Scientist: What is the target, and where does the binder sit?

Colleague: It is a STAS/SEC14 domain-containing protein from Hymenobacteraceae. The binder, a nanobody, sits on a helical surface that mixes hydrophobic and charged side chains. All structures and outcomes here are model predictions, so experiments might show something different.

Scientist: The target sequence is: MRHIQLITTNYLKLEYNALDNYLYVEWFGALENEAIIQGYDQTLYYLKKEHCQKLLDNHLEVEGIWADLAEWFAQDWHIRAEKAGLQYHAVVYSKSHFSRLSTDKAIKMVQTGIVEGFETVHEAEGWLTNL

The starting nanobody is: QVQLVETGGGLVQPGGSLRLSCAASGFIFKFGLMGWARQVPGKGLEWVSYIDFDGKTYYQSSVKGRFTISRDNAKSTVYLQMNSLKPEDTAVYYCARIFFYDGEVYLYDDDTYWGQGTQVTVSS

Predicted structure:
């Protein structure tokens, strides 16, 4: 599978899968609110630039609590992303209990778009490619 | 609905002061990256100043020391205090949401990220 590296930092990896036309974002570690906001806005930039309708959002290696951004995720970022063309958002749950709770809270607050939680990247990718 | 509404423009003499306000609604303001841009007659759109959500401020070199950006999250409002105004500051000033990419400030091309603009005229 061929993918294009877009951003690589110590906390964020962003790639474009040109074959299946989705963005892949992977997060690492305990993230400050600033990093989460900037990372999602960088993802939004590339969703628009690549004309992507699909996002694989991998939280497996996320640690710590980010639940205070759940409302922002659902009612600010996700609305903007949907307007920019995002239609299907697959989120892979963190291995960390508290990070998983933050992710689950954020996903459940999304009211207008299609956001689905998965246990593995393989399951999330399978869902995105069989739409 | 996202809305950004600028007020406070007007006519002022060189050396004068104005304070612009930008009232925001329809998004989670306290987590927004906010800024001011201006459309100078005969020139393109240029950055003036921006403020991140933790209150850190940034200025274009031509306005640094003369302009001060600030925010009031309780009022969902961004301000631009403009002192020591010069004729070259004459422009339509826009409030905008911004984002960073690769250390650079970017403007969205969707007009829901922008206000309608307020005219500042510095007569000479």
């Amino acid at each position: 599978m061929r993918h294009i590296q877009l951003i690589t930092t110590n906390y964020l990896k962003l790639e474009y899968n040109a074959l299946d036309n989705y963005l892949y974002v992977e997060w690492f570690g305990a993230l400050e609110n600033e990093a989460i906001i900037q990372g999602y806005d960088q993802t939004l930039y590339y969703l628009k630039k690549e004309h992507c309708q699909k996002l694989l959002d991998n939280h497996l290696e996320v640690e710590g609590i980010w639940a205070d951004l759940a409302e922002w995720f659902a009612q600010d970022w996700h609305i903007r992303a949907e307007k920019a063309g995002l239609q299907y958002h697959a989120v892979v749950y963190s291995k960390s209990h508290f990070s998983r709770l933050s992710t689950d809270k954020a996903i459940k607050m999304v009211q207008t778009g299609i956001v689905e939680g998965f246990e593995t990247v393989h399951e999330a990718e399978g869902w995105l490619t069989n739409l | 609905q996202v809305q950004l509404v600028e007020t406070g423009g007007g006519l002022v003499q060189p050396g004068g002061s104005l304070r612009l306000s930008c009232a925001a609604s329809g998004f989670i303001f306290k987590f927004g990256l906010m800024g001011w841009a201006r459309q100078v007659p005969g020139k393109g759109l240029e950055w003036v100043s921006y403020i991140d959500f933790d209150g850190k401020t940034y200025y274009q070199s031509s306005v640094k020391g003369r302009f001060t950006i600030s925010r009031d999250n309780a009022k969902s409002t961004v301000y631009l205090q403009m002192n020591s105004l010069k004729p070259e500051d004459t422009a339509v000033y826009y409030c905008a949401r911004i984002f960073f990419y690769d250390g650079e400030v970017y403007l969205y091309d969707d007009d829901t990220y922008w206000g309608q603009g307020t005219q500042v005229t510095v007569s000479s």

Numbering runs sequentially along each chain, with no antibody scheme. For the first trial, rate the binder replacement Asp52Thr as positive, negative or null for affinity.

Colleague: Positive, by prediction, and it is carried forward. Neither side chain at this CDR2 position keeps a lasting contact with the target, so the contacts don't explain the gain.

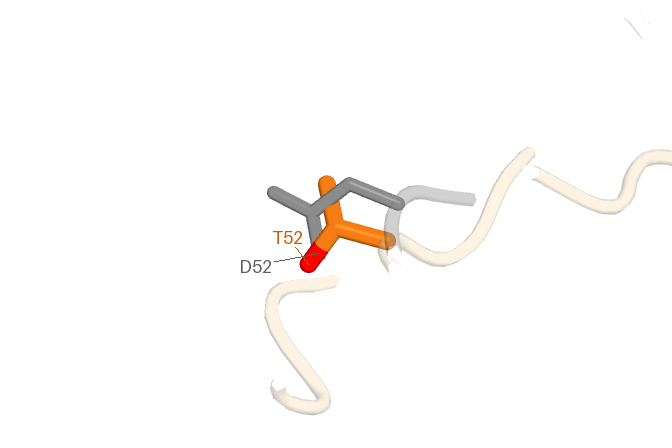
Asp52Thr, with the old side chain gray and the new one orange; target residues, blue in close-ups, are too distant to appear here. These views use one predicted model apiece and draw its polar contacts as dashes; a bond that most other predictions lack is treated as absent in the text.

Scientist: Would Asp102Phe, in CDR3, bind any differently from the best design so far?

Colleague: No, essentially no differently in the model, so Asp102 stays. The aspartate grazes target Gln42 and Tyr46, while phenylalanine lies against target Tyr45 and Tyr46. That added aromatic contact brings no clear benefit here.

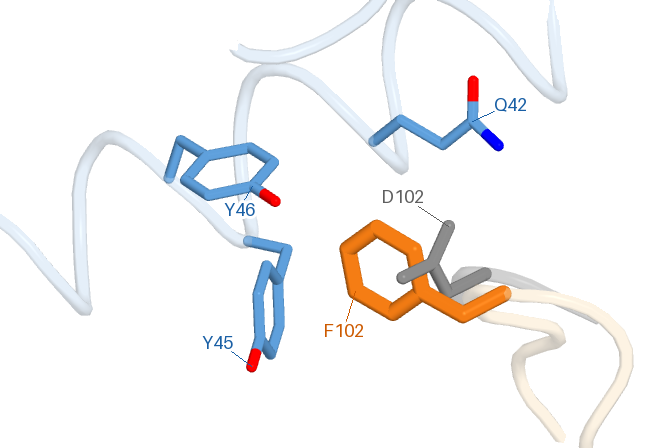
Asp102Phe beside target Gln42, Tyr45 and Tyr46.

Scientist: Is binding worse or better with Asp102Asn and Val105Leu together?

Colleague: Neither; predicted binding is unchanged, and neither is kept. Asn102 hydrogen-bonds to target Gln42 and Tyr46, while CDR3 position 105 has no stable contact either way. The new bonds may only repay the cost of giving up bonds to water.

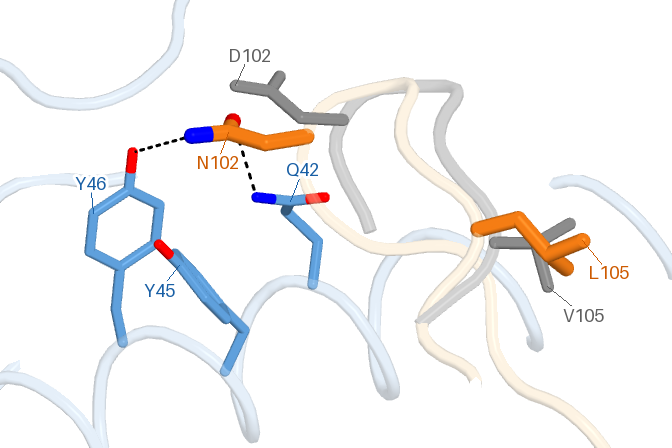
Asp102Asn and Val105Leu, with target Gln42, Tyr45 and Tyr46.

Scientist: Is pairing Phe53Val with Asp102Phe harmful or helpful?

Colleague: Helpful, the predictions suggest, and both are carried forward. In CDR2, the smaller Val53 keeps the ring's contacts with target Glu34 and Ile37 but leaves Asn33. Phe102 again meets target Tyr45 and Tyr46. Elsewhere, binder Asp54 gains a backbone hydrogen bond with target Glu34, and binder Phe99 settles against target Asp41. Since Asp102Phe alone is neutral, valine probably matters, by itself or in partnership, perhaps by letting the loops seat differently.

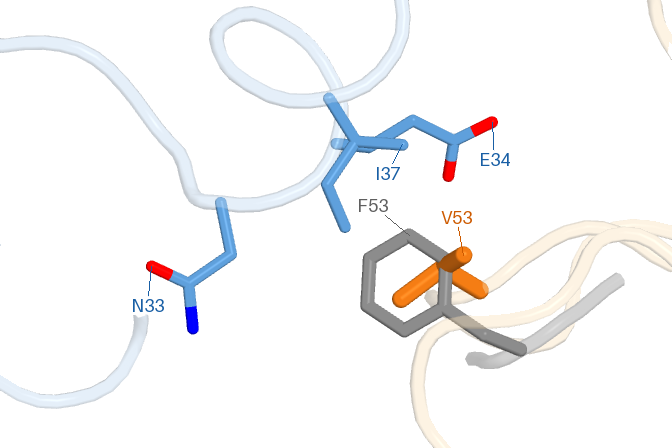
Phe53Val beside target Asn33, Glu34 and Ile37.

Scientist: Is Tyr113His bad news for binding?

Colleague: No, it is predicted to be neither good nor bad, and tyrosine stays. This CDR3 residue rests on target Arg80 in the starting design, but by now neither it nor histidine holds a contact. A salt bridge from binder Asp111 to target Lys83 disappears at no evident cost.

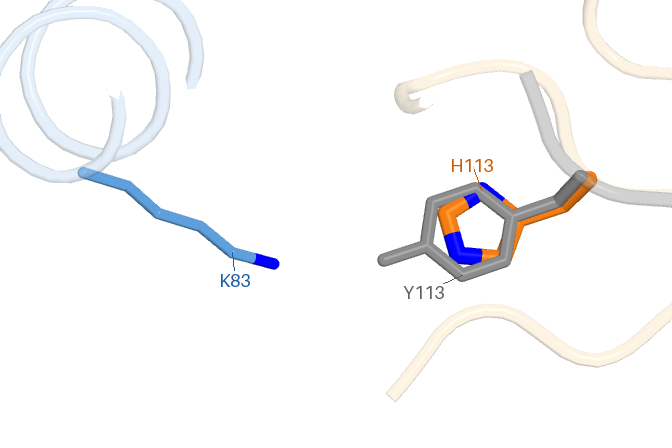
Tyr113His, with target Lys83.

Scientist: How does Asp110Ser rate for affinity: positive, negative or null?

Colleague: Null, as computed, so it is not adopted. In CDR3, Asp110 only brushes target Lys48 and Lys83. Serine hydrogen-bonds to that Lys48, while binder Asp111 again loses its bridge to target Lys83. The effects may cancel, or both may be small.

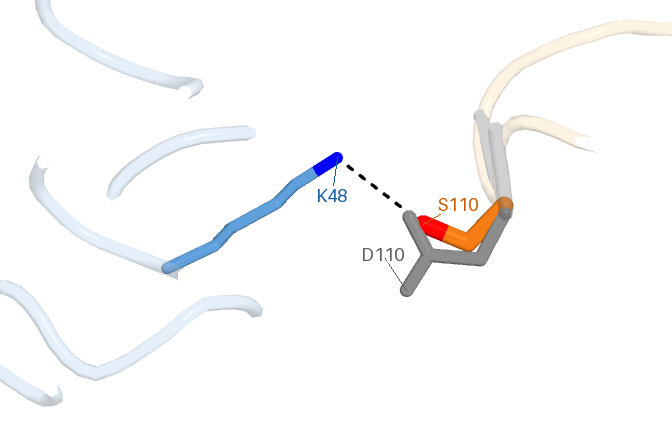
Asp110Ser beside target Lys48.

Scientist: Would Arg97Asn change how the nanobody binds?

Colleague: Yes, it is expected to bind more weakly, so arginine stays. Arg97, in CDR3, forms a salt bridge with target Asp76, despite lying near the target's positive Arg80. The short, neutral asparagine keeps no contact, and the backbone bond between binder Asp54 and target Glu34 goes too. The bridge seems worth more than any repulsion costs.

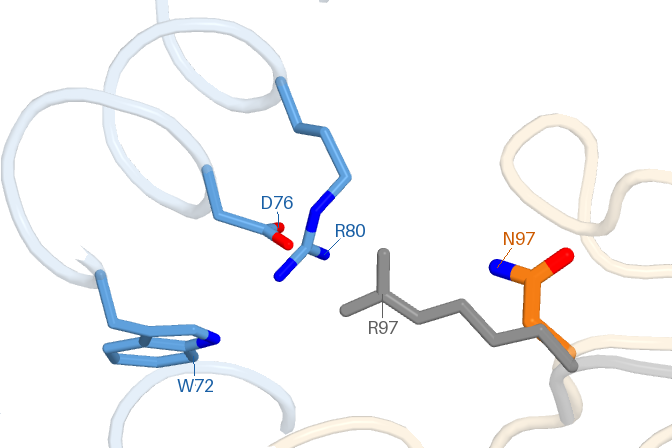
Arg97Asn, with target Trp72, Asp76 and Arg80.

Scientist: Is binding worse or better with Phe99Tyr?

Colleague: Far worse in the prediction, and it is dropped. Phe99, also in CDR3, presses against target Asp41 and Arg80, whereas tyrosine only skims Asp41 and Tyr45. The sole chemical difference is a hydroxyl, which may be hard to accommodate or costly to shield from water.

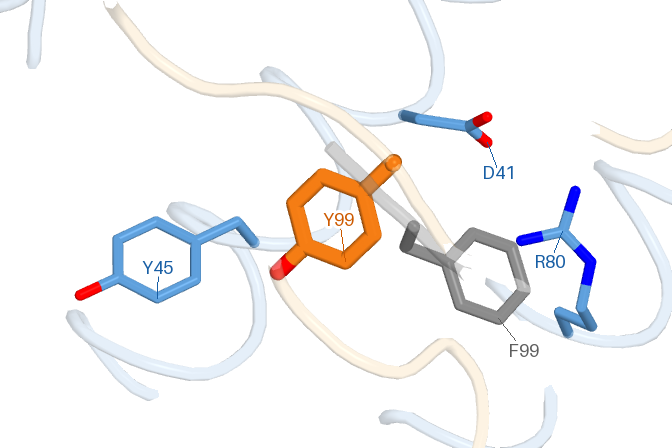
Phe99Tyr among target Asp41, Tyr45 and Arg80.

Scientist: Is the neighbouring replacement, Phe100Leu, harmful or helpful?

Colleague: Helpful, according to the model, and it joins the best design so far. Both side chains make only glancing contact with target Gln38 and Gln42, so direct contacts offer no explanation. The backbone hydrogen bond with target Glu34 moves from binder Asp54 to Val53, which hints at a small shift in seating.

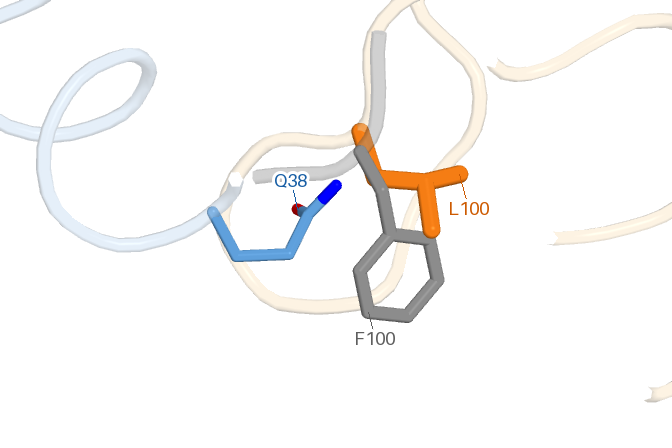
Phe100Leu beside target Gln38.

Scientist: Is Asp54Ala bad news for binding?

Colleague: No, it is good news for predicted binding, and it is kept. Asp54 holds a negative CDR2 charge against the target's negative Glu34. Alanine removes that charge and makes a backbone hydrogen bond with the glutamate. Binder Thr52 now bonds to it too, and binder Phe102 gains a backbone bond with target Gln42. Relief of repulsion is the likely reason.

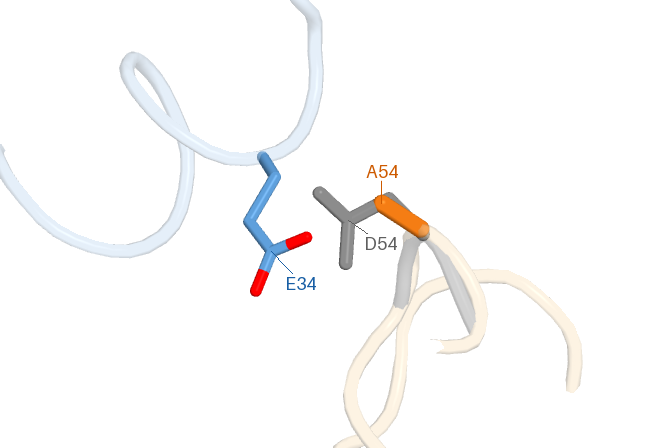
Asp54Ala beside target Glu34.

Scientist: Rate a trial combining Phe99Tyr and Phe102Asp: positive, negative or null?

Colleague: Negative for modelled affinity, so both phenylalanines stay. This time Tyr99 preserves the packing against target Asp41 and Arg80. Asp102 keeps the backbone bond with target Gln42, but trades ring contact with Tyr45 and Tyr46 for a hydrogen bond to Tyr46. Its earlier result makes Tyr99 a suspect, though this trial cannot divide the blame.

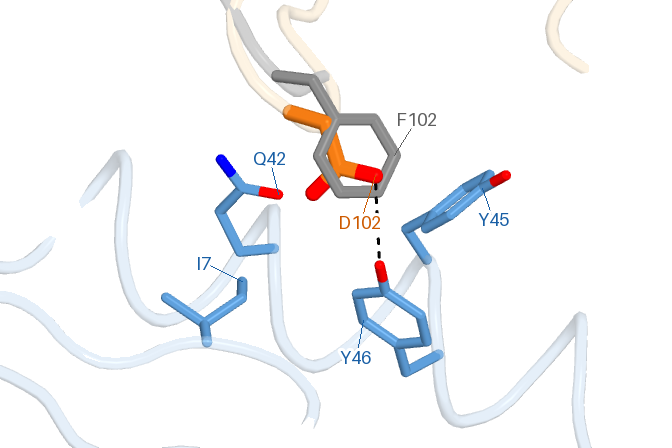
Phe102Asp, with target Ile7, Gln42, Tyr45 and Tyr46.

Scientist: Would Phe102Thr bind any differently from the best design so far?

Colleague: Yes, more weakly by prediction, and it is set aside. Threonine loses the packing against target Tyr45 and Tyr46 and the backbone bond with Gln42, leaving only faint contact with Gln42 and Tyr46. It may be too small to cover the tyrosines as phenylalanine does.

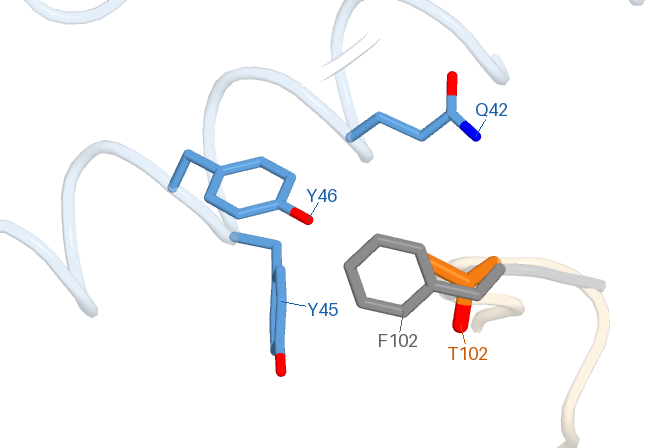
Phe102Thr beside target Gln42, Tyr45 and Tyr46.

Scientist: Is binding worse or better with Phe31His plus Phe102Gln?

Colleague: Much worse, as modelled, and neither is kept. In CDR1, histidine meets target Ile37, Leu69 and Trp72 just as phenylalanine does, but brings polar nitrogens to a hydrophobic patch. Gln102 exchanges the tyrosine packing and backbone bond for a hydrogen bond to target Tyr46. Either replacement could be responsible, and a new salt bridge from binder Asp111 to target Arg80 does not compensate.

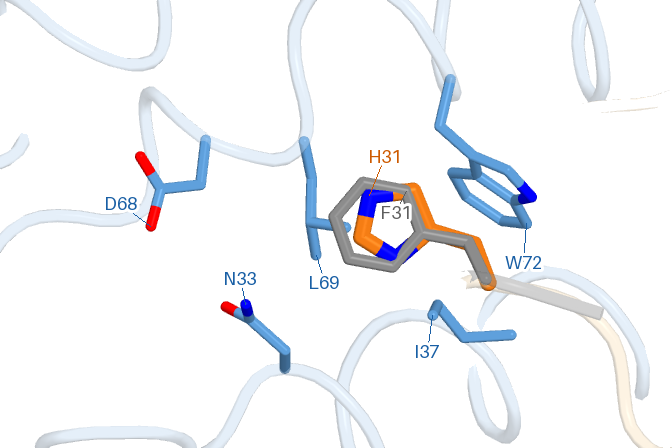
Phe31His among target residues including Ile37, Leu69 and Trp72.

Scientist: Is Phe102Val harmful or helpful?

Colleague: Harmful, the model indicates, so Phe102 remains. Valine still lies against target Tyr46, but loses Tyr45 and the backbone bond with Gln42. Being hydrophobic is apparently not enough to stand in for the ring.

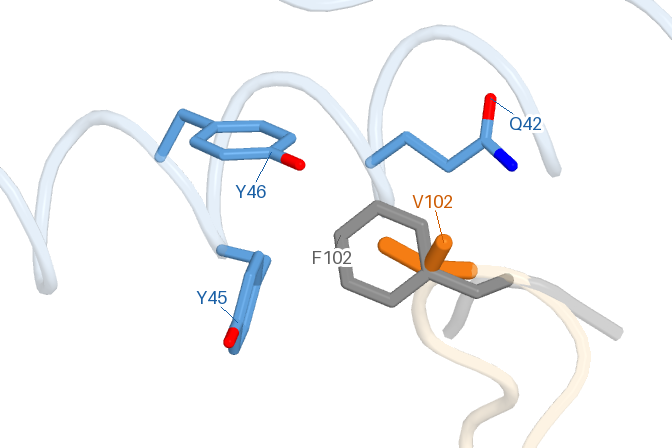
Phe102Val beside target Gln42, Tyr45 and Tyr46.

Scientist: Is Phe31Ile bad news for binding?

Colleague: Yes, very bad news in the predictions, and it is dropped. Isoleucine still touches target Ile37, Leu69 and Trp72, but other contacts give way: binder Val53 leaves target Ile37, binder Phe99 leaves target Asp41, and binder Phe102 loses its backbone bond with target Gln42. A branched side chain in place of a flat ring may unsettle the wider interface.

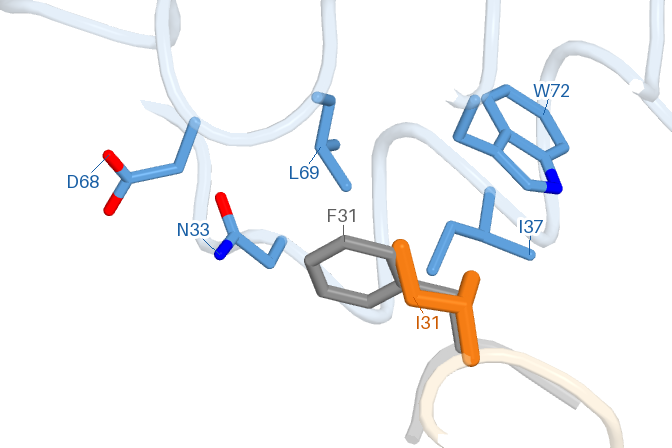
Phe31Ile among target residues including Ile37, Leu69 and Trp72.

Scientist: And is Phe31Met positive, negative or null for affinity?

Colleague: Negative, as computed, though less so than isoleucine, and Phe31 stays. Methionine also reaches target Ile37, Leu69 and Trp72, so its contact partners alone don't explain the loss. Its flexible chain may adapt to the patch without filling it as well as phenylalanine.

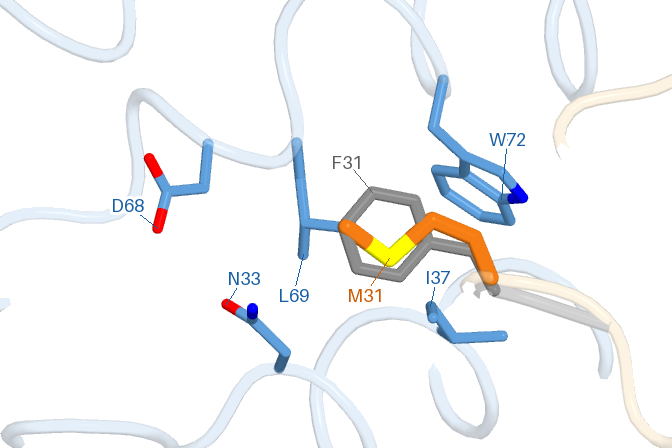
Phe31Met among target residues including Ile37, Leu69 and Trp72.

Scientist: Which design ranks best overall?

Colleague: The one carrying Asp52Thr, Phe53Val, Asp54Ala, Phe100Leu and Asp102Phe. It is predicted to bind far better than the start, and its interface is modelled with confidence. Its sequence is: QVQLVETGGGLVQPGGSLRLSCAASGFIFKFGLMGWARQVPGKGLEWVSYITVAGKTYYQSSVKGRFTISRDNAKSTVYLQMNSLKPEDTAVYYCARIFLYFGEVYLYDDDTYWGQGTQVTVSS

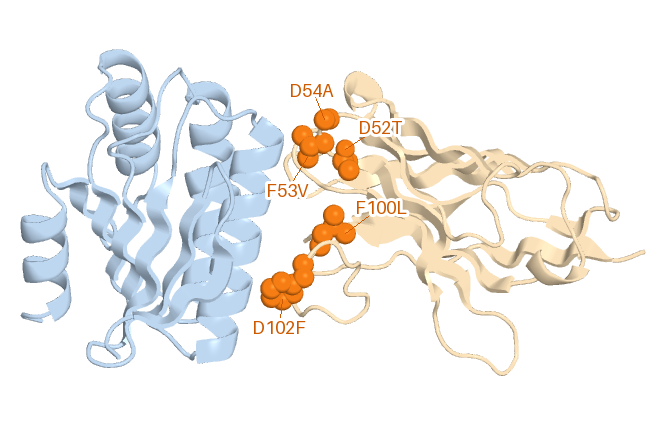
The whole final complex, with the target pale blue, the binder pale orange and the side chains that differ from the start as orange spheres.

Scientist: So what does this target want from a binder?

Colleague: The predictions favor phenylalanine at binder position 31, against target Ile37, Leu69 and Trp72, and at 99, against target Asp41 and Arg80, with arginine at 97 to pair with target Asp76. In CDR2 they favor small, uncharged residues around target Glu34: Thr52, Val53 and Ala54. Leucine is preferred to phenylalanine at binder position 100. At 102, phenylalanine across target Tyr45 and Tyr46 beats threonine and valine, though it only ties with aspartate in an earlier design. Binder Ile28, Tyr101, Asp109 and Asp111 also contact the target, but no trial varies them.

The predictions argue against a negative charge beside target Glu34, a hydroxyl on the binder's ring at 99, a non-aromatic substitute at 31, and giving up the salt bridge at 97.